A phenylalanine at the start of a helix offers the most conspicuous foothold in the chosen site on the target, a VapC family toxin from a type II toxin-antitoxin system of Hymenobacter. Around its aromatic ring lies a largely helical surface, which a 78-residue minibinder is designed to cover. Every effect on binding described here, like every structure, is predicted by computation and has not been measured.

Target sequence: MRALLDTNIIIEFWKKNPLMLRHLQVFVPNGFIISAATEAELIVGALNRADLQKIRQDLQLLEVLPLTPAISQLTSDLLVKYTLSHCLSFTDALIAATALHHRLPLFTLNRKDFHYIAGL

Starting binder sequence: MTPEERRKSARYLALAVHLDKVRRKLAVAGNGPAAPGFIDEIMEILKELIQLAEQLGYPKLAQVRRDSLPEMRRRRAQ

Co-folded model of the target and the binder:
């Protein structure tokens, strides 16, 4: 099974949360897939240089779907549509746009942050 | 993607994450004494994001960011 994993899923996976490890077993054969927004959030969230080095090493094990011109346009469309009505942030818009563009389901701990987005 | 484009993309995304954080801080500050500083920081981030988005070929994202500047200017003037 292939799905786009949001930032909090990766954080819980790296903490070795036993429930999260069990939920993620279904994705192991195809590997873990994240957006460029999740990659950036994990990097920016580093506590110090040693933590950053570990984050960069662990990121090499993930498939990162890059921001592309097509995804950037969809991100823009989502921001125009949902920023004022639902407080959609850039990073959530980019995550959603990446999932929509690649026709991947989004696996998230925060369904309320994404449920209102059409087609997701 | 060239190494230069990759560096600009990484910078763009890091600034966008930071912008989200500063906007949350502004929301908490409301109209309090910290708000002008957060507004000024947001406007500086937006200007750099616009420039990077244009250089990276994301014209619609550049326009979304450009449209945010007048709102920040109006709020700063209050």
């Amino acid at each position: 099974m292939r799905a786009l994993l949001d930032t909090n899923i990766i954080i819980e996976f790296w903490k070795k949360n036993p429930l999260m490890l069990r939920h993620l077993q279904v994705f192991v054969p195809n590997g873990f897939i994240i957006s460029a927004a999740t990659e950036a959030e994990l990097i920016v969230g580093a506590l110090n240089r040693a933590d950053l080095q570990k984050i960069r090493q662990d990121l090499q094990l993930l498939e990162v779907l890059p921001l592309t011109p097509a995804i950037s346009q969809l991100t823009s469309d989502l921001l125009v549509k949902y920023t004022l009505s639902h407080c959609l942030s850039f990073t959530d818009a980019l995550i959603a746009a990446t999932a929509l563009h690649h026709r991947l389901p989004l696996f998230t701990l925060n369904r309320k942050d994404f449920h209102y987005i059409a087609g997701l | 993607m060239t190494p230069e484009e990759r560096r600009k993309s990484a910078r763009y995304l890091a600034l966008a994450v930071h912008l989200d954080k500063v906007r949350r801080k502004l929301a908490v500050a409301g109209n309090g004494p910290a708000a002008p500083g957060f507004i000024d920081e947001i406007m500086e981030i937006l200007k750099e994001l616009i420039q990077l988005a244009e250089q990276l070929g994301y014209p619609k994202l550049a326009q979304v960011r450009r449209d945010s500047l007048p709102e920040m200017r109006r709020r700063r003037a209050q």

The phenylalanine is target Phe90. In the starting model it is surrounded by Tyr12, Leu13, Ala16 and Asp20 from binder helix 1, and by Leu61 and Arg65 from binder helix 3. Each round makes one mutation in the binder and compares the result with the baseline, the best design so far.

## Round 1: position 65

With p.Arg65Phe, the modelled interface improves, and the mutant becomes the baseline. Both side chains reach from helix 3 to target Phe90, but the new one meets the ring with an uncharged, hydrophobic surface, probably a better chemical match. Elsewhere, binder Asp20 now packs against target Thr91, while the backbone of binder Lys60 loses its hydrogen bond to target Ser76.

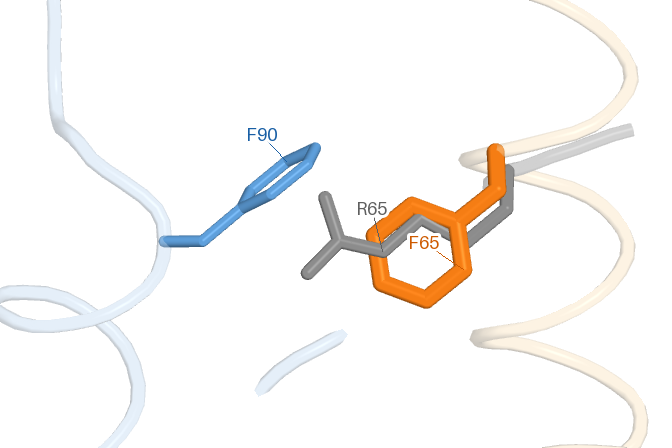
The p.Arg65Phe mutation beside target Phe90, with the old side chain in gray, the new one in orange and the target in blue. Dashes in these pictures mark polar contacts in a single prediction; the description keeps to bonds found in a majority of the models.

## Round 2: position 14

The mutation p.Ala14Arg improves the modelled interface and is kept. Alanine at this helix 1 position only grazes target Ala40 and Val44, whereas arginine lies against Val44. Binder Asp20 also gains contact with target Ser89. Although arginine ends in a charge, its stem is hydrocarbon, and that stem may supply packing that a methyl group cannot.

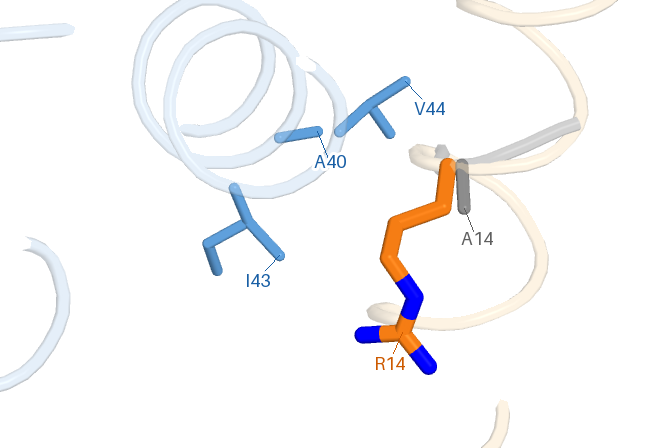
Binder position 14 before and after p.Ala14Arg, with target Ala40, Ile43 and Val44.

## Round 3: position 58

After p.Tyr58Ile, the modelled interface deteriorates sharply, so tyrosine stays. From a binder loop, Tyr58 rests on target Leu67, Pro69 and Ser72. The mutant cannot be placed reliably on the target, leaving no new contacts to inspect. A plausible reading is that this patch suits a broad, flat ring, which a shorter, branched side chain cannot imitate.

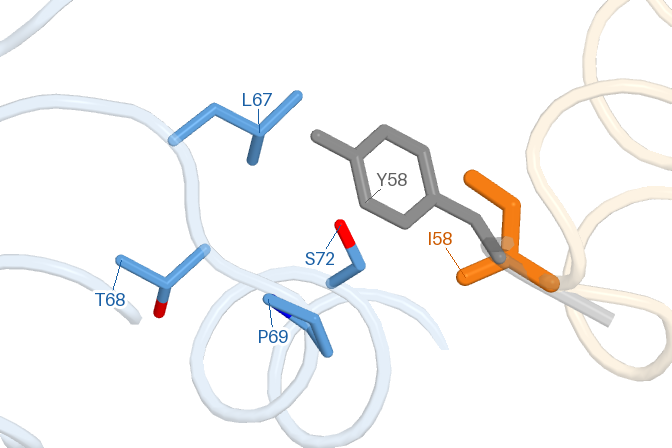
The site of p.Tyr58Ile, with target Leu67, Thr68, Pro69 and Ser72.

## Round 4: position 13

The next mutation is p.Leu13Lys, and the modelled interface deteriorates severely. In the baseline, Leu13 of helix 1 makes a nonpolar contact with target Ala36; with lysine, no dependable bound arrangement emerges. The likely cost is that of drawing a charged amino group out of water and into a hydrophobic contact. Leucine is retained.

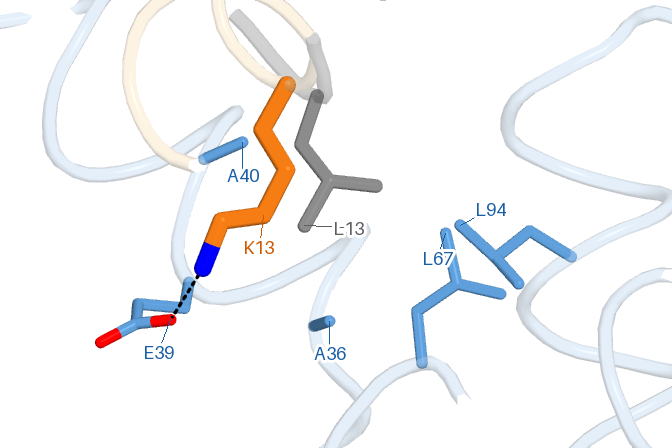
The p.Leu13Lys mutation among target Ala36, Glu39, Ala40, Leu67 and Leu94.

## Round 5: position 20

Under p.Asp20Lys, the modelled interface deteriorates greatly, and the mutation is discarded. Binder Asp20, on helix 1, packs against target Ser89, Phe90 and Thr91. It hydrogen-bonds to the backbone of Phe90 and Thr91 and to the Thr91 side chain. A carboxylate suits the start of a helix, where backbone NH groups lack their usual partners. Lysine's amino group cannot accept such bonds, which may explain why the mutant has no convincing placement.

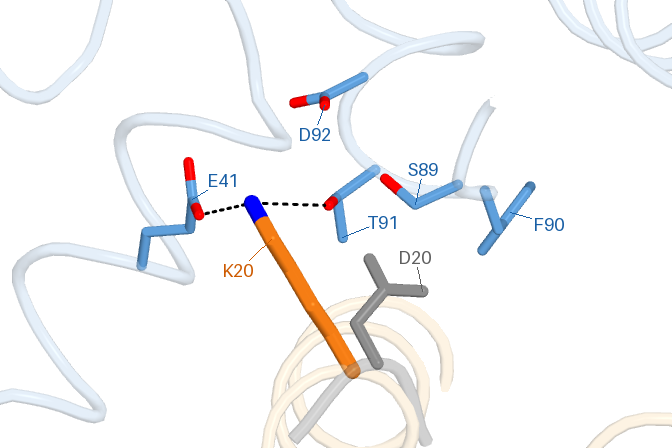
A view of p.Asp20Lys with target Glu41, Ser89, Phe90, Thr91 and Asp92.

## Round 6: position 16

The modelled interface improves with p.Ala16Val, which joins the baseline. Valine keeps alanine's contact with target Phe90 and adds nonpolar bulk to helix 1. The ring's other partners change: binder Leu19 and Arg23 now touch it, while Tyr12 and Leu61 no longer do. The benefit may therefore come from rearranged packing around Phe90 as well as from the larger side chain itself.

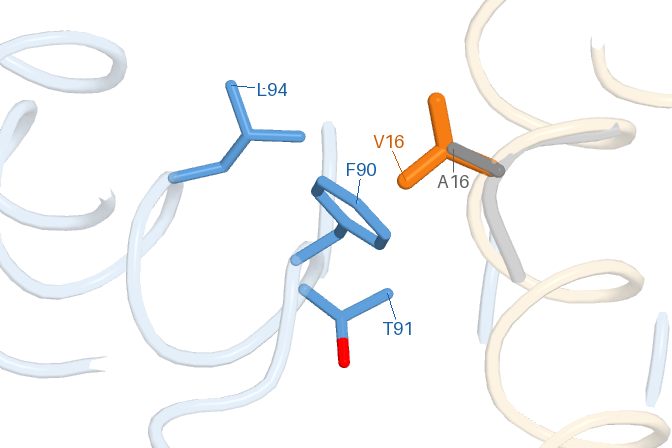
The p.Ala16Val mutation next to target Phe90, Thr91 and Leu94.

## Round 7: position 23

Introducing p.Arg23Leu leaves the modelled interface essentially unchanged, and the baseline keeps arginine. Either residue reaches from helix 1 to target Phe90. Removing a charge beside this ring helps in round 1 but not here, which suggests that position 23 needs only to offer some hydrocarbon surface.

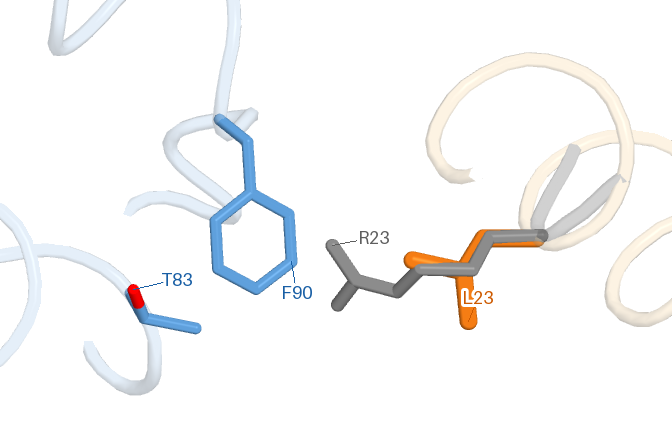
Binder position 23 before and after p.Arg23Leu, with target Thr83 and Phe90.

## Round 8: position 18

With p.His18Arg, the modelled interface holds steady, and the mutation is not adopted. Neither histidine nor arginine makes a lasting contact with the target. Although helix 1 supplies much of the binding face, its side chains point in different directions, and this one appears to lie outside the interface.

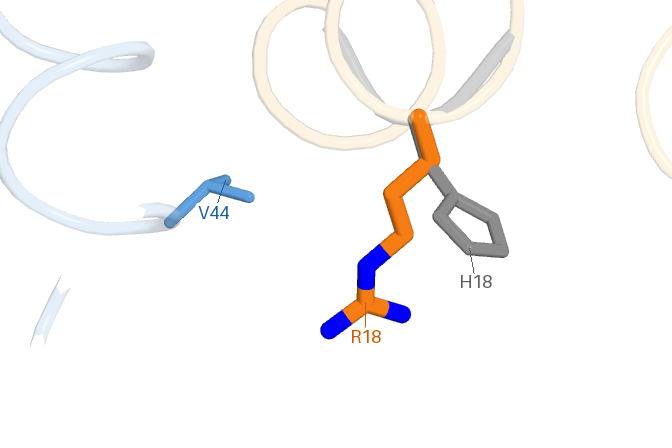
The site of p.His18Arg, with target Val44.

## Round 9: position 14

The mutation p.Arg14Leu makes the modelled interface deteriorate, so arginine remains. Leucine settles against target Ala40 and Ile43 but gives up the contact with Val44. The new contacts look chemically reasonable and do not by themselves explain the decline. Arginine's reach or its charged tip may be worth more here than added hydrophobicity.

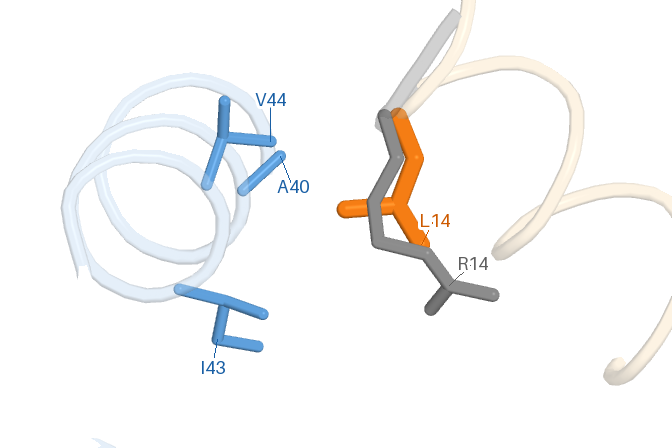
The p.Arg14Leu mutation alongside target Ala40, Ile43 and Val44.

## Round 10: position 58

After p.Tyr58Phe, the modelled interface is about the same, and tyrosine is retained. Phenylalanine covers target Leu67, Pro69 and Ser72 just as tyrosine does, and binder Leu13 picks up a contact with Leu67. Read together with round 3, this separates the two parts of tyrosine: the ring appears to matter, while the hydroxyl seems dispensable.

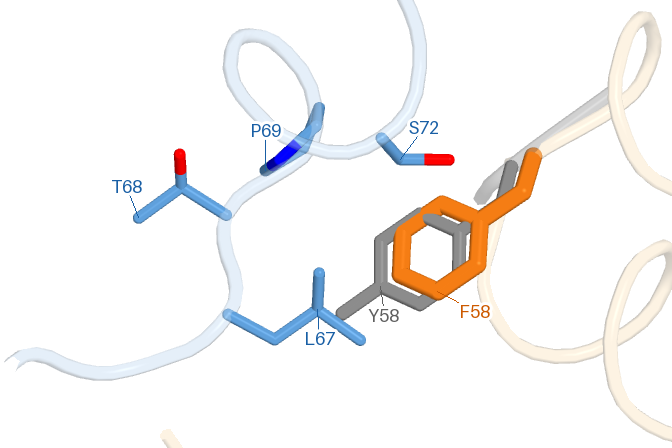
A view of p.Tyr58Phe with target Leu67, Thr68, Pro69 and Ser72.

## Round 11: position 23

No appreciable change in the modelled interface follows p.Arg23Ile, and the baseline stands. Isoleucine touches target Phe90, as arginine and leucine do. Since side chains differing in charge, length and branching fare alike, this contact probably makes few demands on shape.

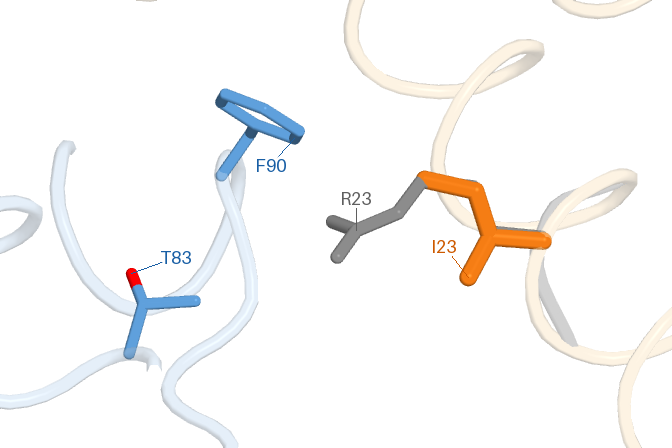
The p.Arg23Ile mutation with target Thr83 and Phe90.

## Round 12: position 60

With p.Lys60Pro, the modelled interface deteriorates, and lysine is kept. Both residues lie against target Gln73, so the contacts offer no explanation. The cause may lie in the backbone: proline restricts its conformation and lacks an amide hydrogen, which could disturb this early part of binder helix 3.

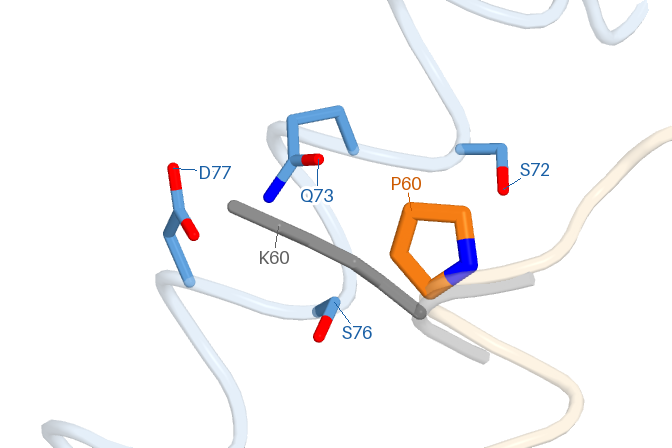
The site of p.Lys60Pro, with target Ser72, Gln73, Ser76 and Asp77.

## Round 13: position 14

The modelled interface deteriorates steeply with p.Arg14Trp, which is set aside. Tryptophan still meets target Val44, so that contact alone cannot account for arginine's advantage. Taking alanine, leucine and tryptophan together, the position seems to prefer a long, flexible side chain with a charged end, though these variants do not separate shape from charge.

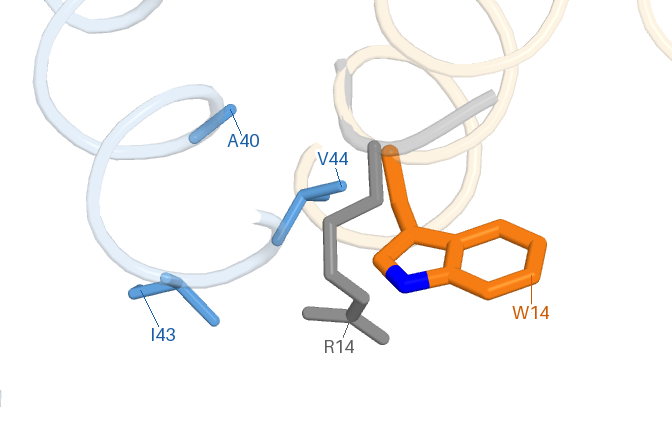
Binder position 14 before and after p.Arg14Trp, with target Ala40, Ile43 and Val44.

## Round 14: position 12

On making p.Tyr12Leu, the modelled interface improves greatly, giving a new baseline. Tyrosine at this helix 1 position packs against target Leu67, which leucine only brushes, so the gains appear elsewhere. Binder Leu13 now reaches target Ala37, binder Val16 reaches target Leu94, and binder Tyr58 reaches target Thr68. Meanwhile, binder Leu61 eases away from target Ser72, Thr75 and Ser76. One interpretation is that the bulky tyrosine props helix 1 off the surface, and a smaller residue lets its neighbours settle closer.

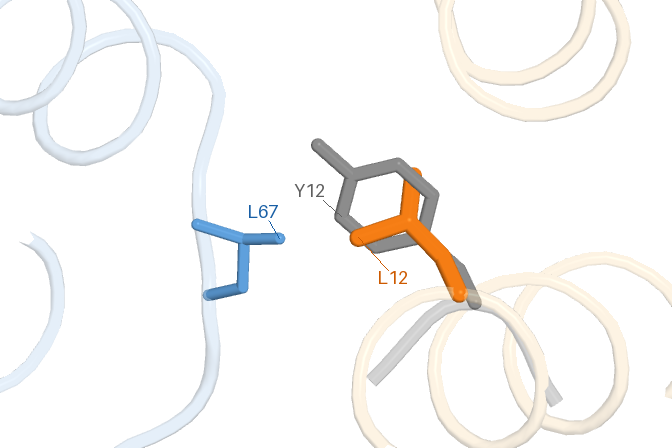
The p.Tyr12Leu mutation beside target Leu67.

## Round 15: position 65

The mutation p.Phe65Ile leaves the modelled interface much as it is, and phenylalanine stays. Isoleucine maintains the contact with target Phe90, while binder Leu61 regains contact with that ring and binder Arg23 loses it. This refines the lesson of round 1: the advantage over arginine probably comes from hydrophobicity, with no special need for aromatic stacking.

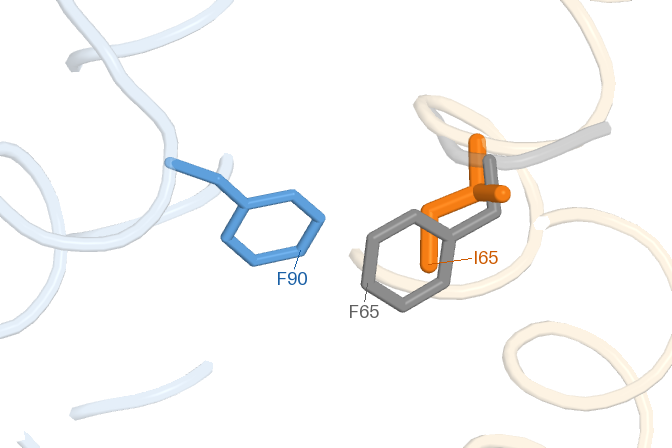
A view of p.Phe65Ile with target Phe90.

## Round 16: position 20

With p.Asp20Leu, the modelled interface deteriorates drastically, and aspartate is retained. Leucine has a similar branched outline, but its side chain cannot hydrogen-bond to the backbone of target Phe90 and Thr91 or to the Thr91 hydroxyl. The prediction finds no trustworthy way to seat this mutant. That both lysine and leucine fare so poorly points to the loss of those bonds as the shared cause.

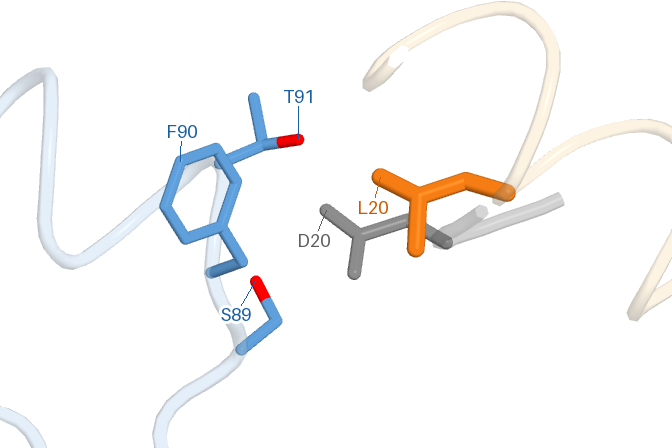
The p.Asp20Leu mutation next to target Ser89, Phe90 and Thr91.

## Round 17: position 61

Following p.Leu61Ser, the modelled interface deteriorates sharply, so leucine remains. In the baseline, Leu61 of helix 3 only skims target Ser72, Thr75, Ser76 and Leu79. Serine forms hydrogen bonds to Ser72 and Ser76, and its backbone also bonds to Ser76. However, binder Leu13, Val16 and Val64 lose their respective contacts with target Ala37, Leu94 and Leu79. Leucine may thus support the arrangement of both binder helices, a role for which new hydrogen bonds, formed in competition with water, do not compensate.

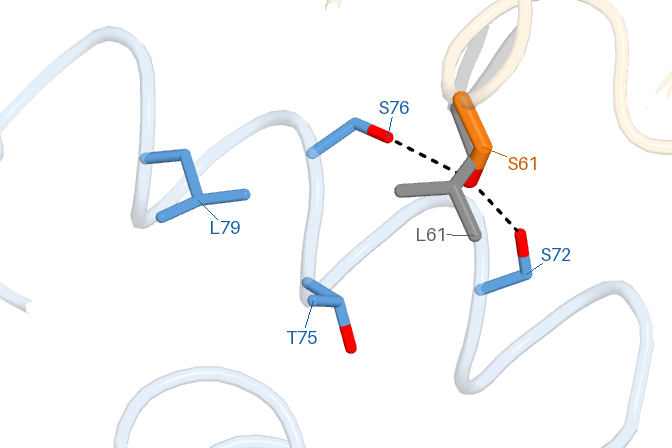
The site of p.Leu61Ser, with target Ser72, Thr75, Ser76 and Leu79.

## Round 18: position 58

Repeated on the baseline that now carries Leu12, p.Tyr58Phe makes no real difference to the modelled interface and is not carried forward. Both rings lie against target Leu67, Thr68, Pro69 and Ser72. The hydroxyl again seems to add little, even with the surrounding contacts rearranged.

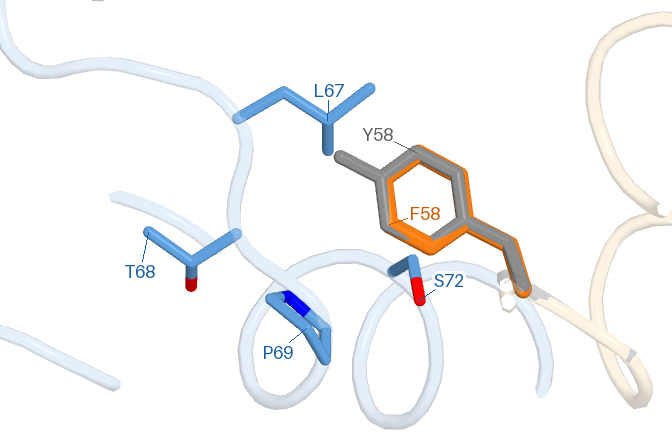
Binder position 58 before and after p.Tyr58Phe, with target Leu67, Thr68, Pro69 and Ser72.

## What the target asks of a binder

The best design is the baseline established in round 14, combining p.Tyr12Leu, p.Ala14Arg, p.Ala16Val and p.Arg65Phe. Its modelled interface is greatly improved over the starting one and is predicted with confidence.

Final binder sequence: MTPEERRKSARLLRLVVHLDKVRRKLAVAGNGPAAPGFIDEIMEILKELIQLAEQLGYPKLAQVFRDSLPEMRRRRAQ

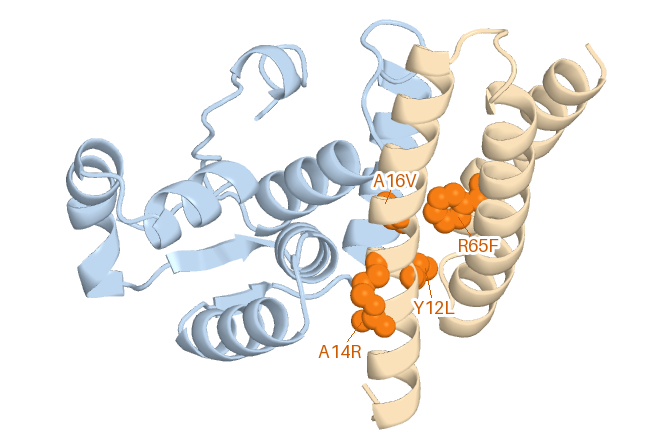
The whole final complex, with the target in pale blue, the binder in pale orange and the side chains that differ from the start as orange spheres.

The predictions favor a polar anchor set within hydrophobic packing. The anchor is binder Asp20, hydrogen-bonded to target Phe90 and Thr91. Around the Phe90 ring, they favor valine over alanine at binder position 16 and a hydrophobic residue, phenylalanine or isoleucine, at 65. Binder Leu19 and position 23 also meet the ring, with arginine, leucine and isoleucine serving about equally at 23.

On one flank, binder Leu13 covers target Ala36 and Ala37, arginine is the best residue tried at 14, and binder Val17, never varied, lies on target Ala40, Glu41 and Val44. On the other, target residues Leu67 to Ser72 call for an aromatic ring at binder position 58. Leucine is preferred at binder positions 12 and 61 even though it hardly touches the target at either, apparently because it lets other residues pack well.

The predictions argue against replacing the binder's carboxylate at 20, putting lysine at 13, trading the ring at 58 for isoleucine, shrinking 61 to serine, placing proline at 60, or using leucine or tryptophan at 14. They favor side chains that preserve the fit of the whole binding face, even when an alternative makes new contacts of its own.